User: The target is elongation factor P: MISAGDLRKGNTFELDGQVYTVVDFLHVKPGKGAAFVRTKLRNVLNGGLKETTFNPTEKFQEAVIERKEMQYLYTDGELYYFMDQQTFEQIPLNFEQVEGAIKFLKENMFAIIKFYKGEAFSVEAPNFVELQITHTDPGAKGNTATNVMKPATVETGAVVHVPLFINEGDSIRIDTRTGEYMERV
The starting design is a 64-residue minibinder: GPSYAERLREELEEEVIELLWNGPVPNMEVDLEDMTIKEIRQMIRELKELDEEEEEEEEEEEEN

Predicted starting complex, target first:
Amino acid sequence: MISAGDLRKGNTFELDGQVYTVVDFLHVKPGKGAAFVRTKLRNVLNGGLKETTFNPTEKFQEAVIERKEMQYLYTDGELYYFMDQQTFEQIPLNFEQVEGAIKFLKENMFAIIKFYKGEAFSVEAPNFVELQITHTDPGAKGNTATNVMKPATVETGAVVHVPLFINEGDSIRIDTRTGEYMERV
Amino acid sequence: GPSYAERLREELEEEVIELLWNGPVPNMEVDLEDMTIKEIRQMIRELKELDEEEEEEEEEEEEN
């Protein structure tokens, strides 16, 4: 149990049959009247945002998010199959469950599957992945400005904006949380 | 009923709360209980100055 007065950015809790994470909060003690906690919450399962205000003494059940490293095996075009590294059990996940990560995952890469009450709801790619460029236009030879970016497609199908000096066949390191080019490898 | 000073304070407190909530750093605890009206007005002035600086910077970036 966590009280509203103890909520901080990133805390995750249950409210009215839903699971929320705190995006922003402001705890106010006014000159007169009761203290309150103003919050901006994100629904963990559907991504929806809401603003609400709580009494600081209101209590919530903290959400227990289980994180399990699993190996991405393959897709049949509809489902994405991951293998538990301890039991070797395969579980199928749908596109909504893998949506944020799948564009950075090659077969046999490891990912973190997040579960709530035994049901997978999200997949996290490794924070950094190294992927090969399969398509990008050549950079203009006379334009070497280091702050100019162009789109490039990597082997997993993601589009990443890269400096003009990056060519097809180059491997790049990507920060999967931002989708941004980090460096050539 | 609430006096003029109490109503003024409530209005100023509400303004501070909205400025903090809509500003760049809401994630905090603010204790207004022990602040004077003068201190609350100063906070409002400082928060409004920050908003004006951000608006000027955004306009310059969009123009460039």
How does it sit?

Expert: Its first helix lies across a target sheet, with Trp21 nestled among target residues 24–26, 38–40 and Glu51. A short binder strand pairs with target His27 and Lys29 through backbone hydrogen bonds. All structures and outcomes here come from computation, not from an assay. Each step is compared with the parent, the best design so far.

User: Binder Glu6 has no lasting contact, Ile17 touches target Val28 and Phe36, and Leu32 meets target Lys29 and Pro30. Does E6A/I17V/L32Q bind better or worse?

Expert: Worse, as predicted. Val17 and Gln32 keep those partners, but binder Glu33 loses its backbone bond to target Lys29. Smaller or more polar side chains may cover this nonpolar patch less well.

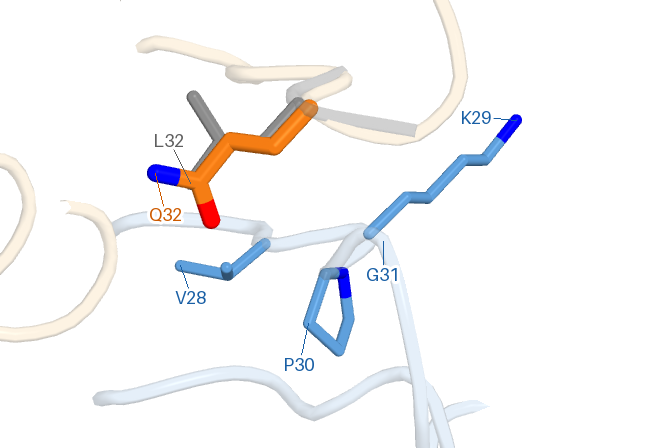
L32Q beside target Val28, Lys29 and Pro30, with the old side chain gray, the new orange and target residues blue. Throughout, dashed lines are the polar contacts of just the one model drawn; the description keeps to bonds found in a majority of the models.

User: Binder Arg9 grazes target Gly31, Trp21 hydrogen-bonds to target Glu51, and Leu32 rests on target Pro30. What does R9Y/W21Y/L32W do?

Expert: It greatly impairs predicted binding, leaving no reliable pose. Tyrosine may not fill tryptophan's broad site, though the other replacements could contribute.

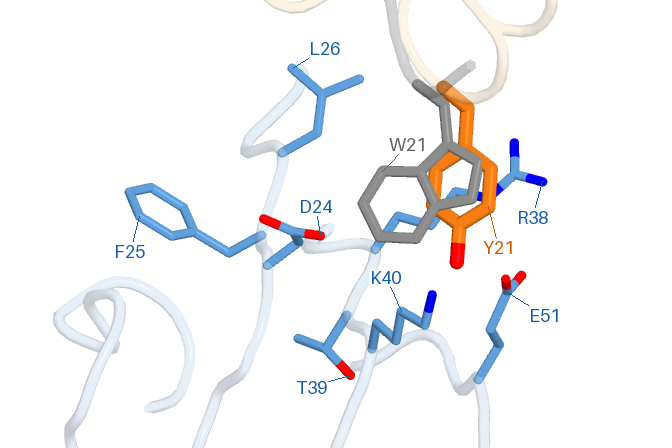
W21Y laid onto the parent's pose, near target Leu26, Arg38, Lys40 and Glu51.

User: Binder Glu13 touches target Pro30 and bonds to Gly31's backbone, Leu20 touches target Leu26, and Glu29 forms a salt bridge with target Lys29. Weaker or stronger with E13R/L20R/E29L?

Expert: Much weaker in the model, with no dependable placement. Removing two acids and adding two arginines plausibly clashes with this lysine-bearing stretch of target.

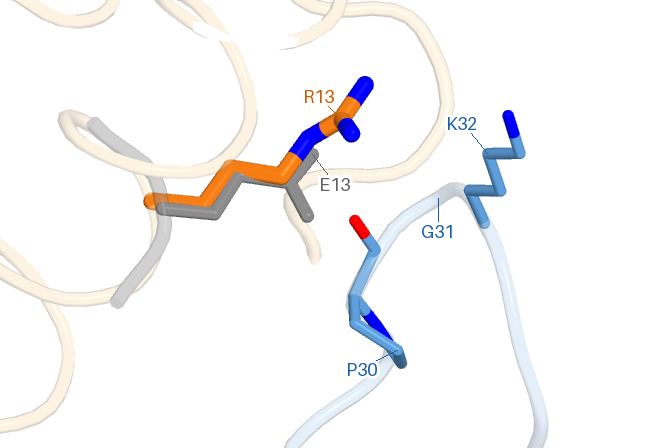
E13R near target Pro30, Gly31 and Lys32.

User: Binder Val30 sits against target Val28, while Glu13 and Leu32 meet target Pro30. Would E13I/V30L/L32W tighten or loosen the grip?

Expert: Loosen it greatly, the prediction says. Leu30 additionally reaches target Leu26, which binder Leu20 releases. Trp32 keeps the old contacts, but Ile13 cannot hydrogen-bond to target Gly31. Crowding and that lost bond are both possible causes.

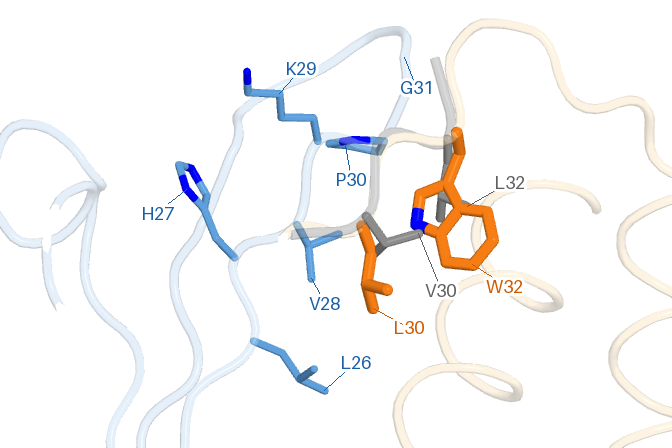
V30L and L32W along target Leu26 through Gly31.

User: Binder Arg9 skims target Gly31, Pro26 touches target Asp24, and Val30 touches target Val28. Is R9L/P26K/V30S better or worse?

Expert: Predicted binding is worse. Lys26 still meets target Asp24, but Ser30 keeps only its backbone bonds, probably too small and polar to cover target Val28. Binder Glu29 also switches its salt bridge from target Lys29 to Arg8.

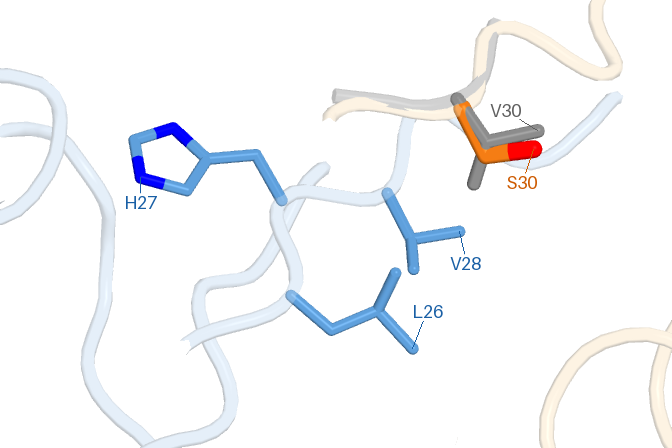
V30S beside target Leu26, His27 and Val28.

User: Binder Pro26 leans on target Asp24, Leu32 on target Pro30, and Glu61 has no stable partner. How does P26R/L32F/E61A affect binding?

Expert: It enhances predicted binding, so this becomes the parent. Phe32 spans target Val28 and Pro30, and binder Met28 gains target Phe25, although binder Glu13 and Asn27 shed some contacts. Arg26 and Ala61 hold nothing consistently. The ring's wider nonpolar coverage is a plausible reason, but this step doesn't isolate it.

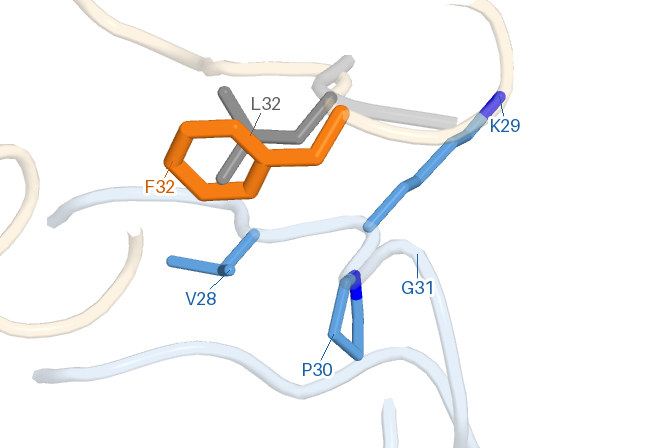
L32F beside target Val28, Lys29 and Pro30.

User: Binder Glu6 brushes target Lys32, Leu20 touches target Leu26, and Met28 meets target Phe25 and His27. Weaker or stronger with E6K/L20R/M28L?

Expert: Weaker, by prediction. Arg20 and Leu28 retain those partners, while Lys6 has none. Positive charge beside a target leucine or lysine may be unwelcome.

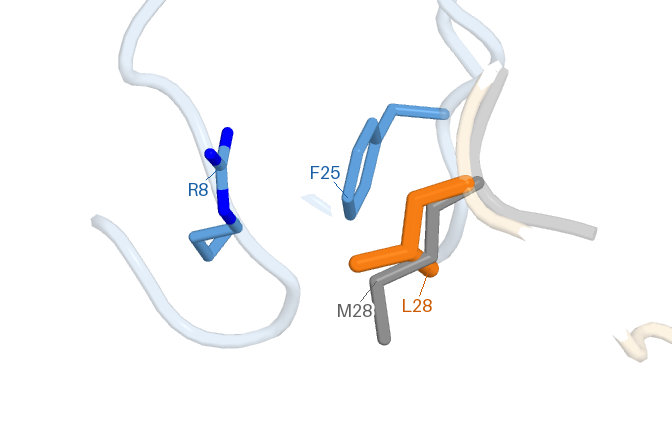
M28L near target Arg8 and Phe25, with the parent laid onto the new pose.

User: Binder Glu13 bonds to target Gly31, Glu18 pairs with target Arg38, and Asp31 touches target Lys29. Would E13D/E18W/D31E tighten or loosen the grip?

Expert: It is expected to loosen sharply, and no trustworthy pose emerges. Tryptophan cannot form the salt bridge, and aspartate may be too short to reach the target backbone.

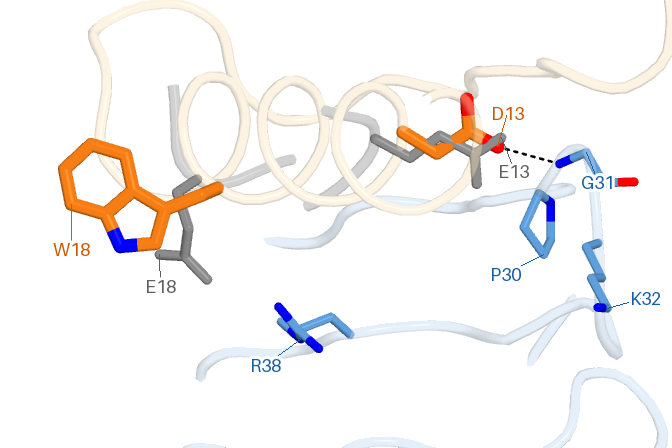
E13D and E18W with target Pro30, Gly31, Lys32 and Arg38.

User: Binder Arg9 is just touching target Gly31, Ile17 contacts target Val28, and Glu29 contacts target His27. Does R9I/I17F/E29W bind better or worse?

Expert: Worse, in the model. Trp29 keeps target His27, and Phe17 adds target Leu26, Phe36 and Arg38. However, the binder shifts, and its Glu18 loses the bridge to target Arg38, even as Glu6 gains one to target Lys32. The ring may be too bulky here.

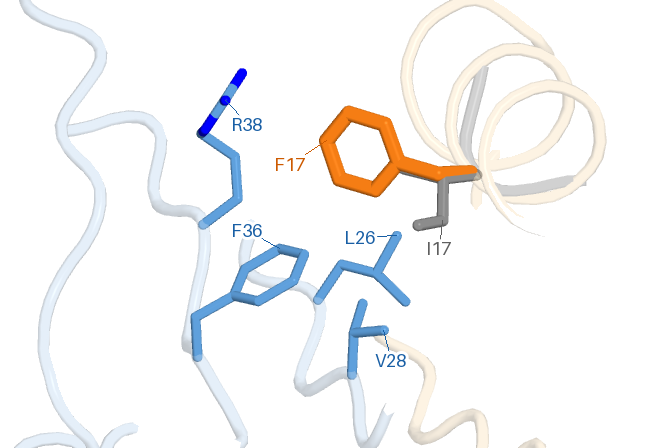
I17F among target Leu26, Val28, Phe36 and Arg38, with the parent laid onto the new pose.

User: Binder Glu13 holds target Gly31, Asn27 grazes target Leu26, and Phe32 covers target Val28 and Pro30. What does E13F/N27R/F32W do?

Expert: It severely impairs computed binding, and the binder's position becomes uncertain. Phenylalanine cannot supply Glu13's hydrogen bond, and two enlarged side chains may crowd the target loop.

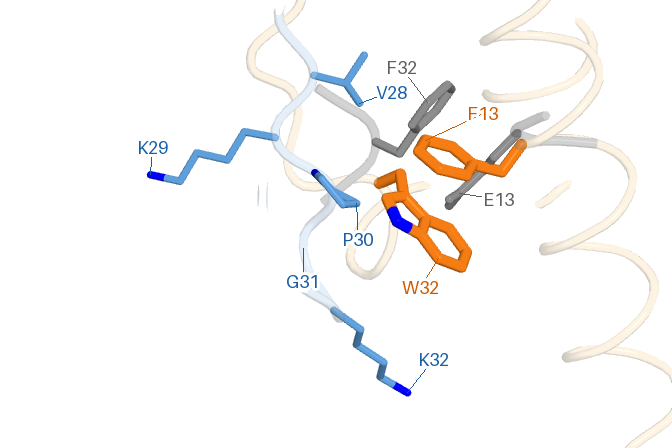
F32W and E13F around target Val28 through Lys32.

User: Binder Glu6 and Glu10 both brush target Lys32, and Val30 touches target Val28. Weaker or stronger with E6D/E10N/V30S?

Expert: Far weaker, as modelled, even though Asp6 forms a salt bridge with target Lys32. Asn10 has no lasting contact, and Ser30 again leaves target Val28, suggesting that backbone pairing needs nonpolar support.

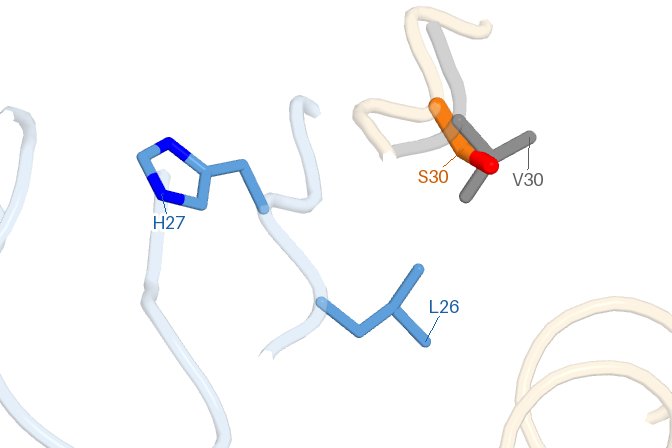
V30S near target Leu26 and His27, with the parent laid onto the new pose.

User: Binder Glu13 bonds to target Gly31, Leu20 meets target Leu26, and Met28 meets target Phe25. Would E13K/L20Q/M28L tighten or loosen the grip?

Expert: Loosen it considerably, in the prediction. Gln20 and Leu28 keep their partners, but the pose moves and Lys13 bonds to target Pro30's backbone instead. Reversing the charge near target Lys32 may contribute.

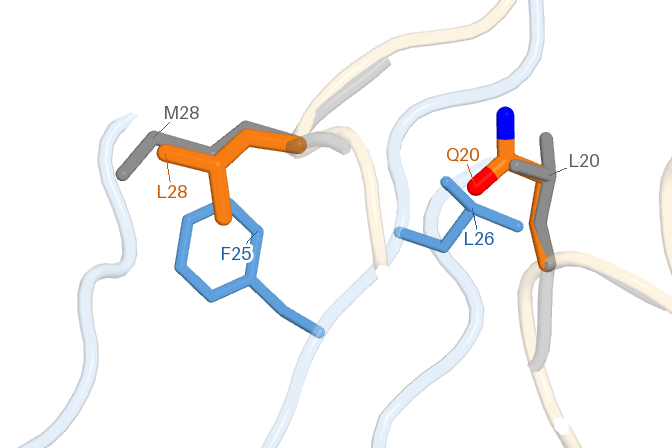
M28L and L20Q beside target Phe25 and Leu26.

User: Binder Arg9 skims target Gly31, Glu13 bonds to it, and Met28 lies on target Phe25. Is R9L/E13D/M28H better or worse?

Expert: Predicted binding is much worse, without a credible pose. Both Asp13 variants fare this way, hinting that charge without reach is insufficient, though neither tests it alone.

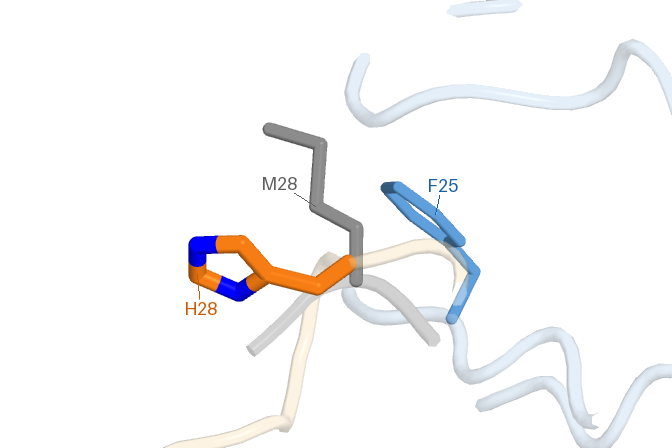
M28H beside target Phe25.

User: Binder Ile17 touches target Val28, Glu29 target His27, and Asp31 target Lys29. How does I17L/E29L/D31W affect binding?

Expert: It strongly impairs modelled binding. All three keep their partners, but the binder shifts, with Met28 leaving target Phe25 and Val30 leaving target Val28. Altered shape at 17 or the loss of two acids near target Lys29 could be responsible.

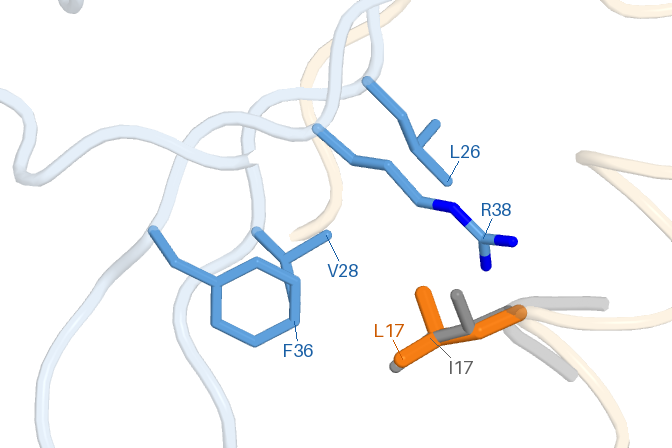
I17L among target Leu26, Val28, Phe36 and Arg38.

User: Binder Glu46, Glu54 and Glu57, in the second helix, have no consistent target contacts. Weaker or stronger with E46D/E54H/E57A?

Expert: Stronger, by prediction, so these replacements are kept. His54 touches target Val159 and hydrogen-bonds to His161, Ala57 sits on target Pro151 and Val159, and Asp46 stays unengaged. Binder Arg26 also gains a salt bridge with target Asp24. Shedding two charges probably lets this helix settle onto a second, largely nonpolar patch.

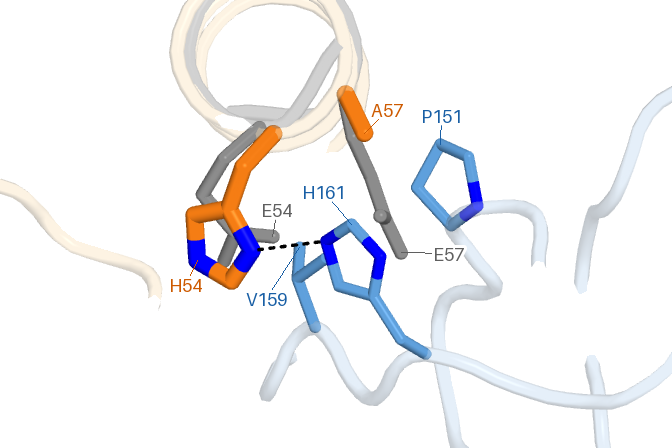
E57A and E54H by target Pro151, Val159 and His161, with the parent laid onto the new pose.

User: Which design is best overall?

Expert: The one combining P26R/L32F/E61A with E46D/E54H/E57A, which has a confidently predicted interface: GPSYAERLREELEEEVIELLWNGPVRNMEVDFEDMTIKEIRQMIRDLKELDEEHEEAEEEAEEN

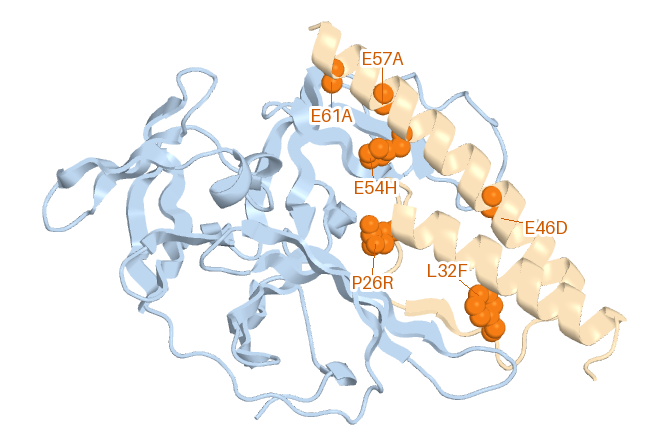
The final complex, with the target pale blue, the binder pale orange and side chains changed from the start as orange spheres.

User: What does this target want from a binder?

Expert: Replacements come in groups, so individual preferences are inferences. The predictions favor a strand paired with target His27 and Lys29, supported by nonpolar binder residues: Ile17, Leu20, Met28, Val30 and Phe32 over target Phe25, Leu26, Val28 and Pro30. They favor Trp21 in its broad site, Glu13 reaching target Gly31, Glu18 paired with target Arg38, and Arg26 near target Asp24. On the second helix, they favor His54 by target His161, and small Ala57 and Ala61 against target Pro151, Val159 and Thr153.

They disfavor replacing binder Glu13 or Ile17, polar side chains at 20 or 30, tryptophan at 32, and exchanging the strand's acids for hydrophobic residues.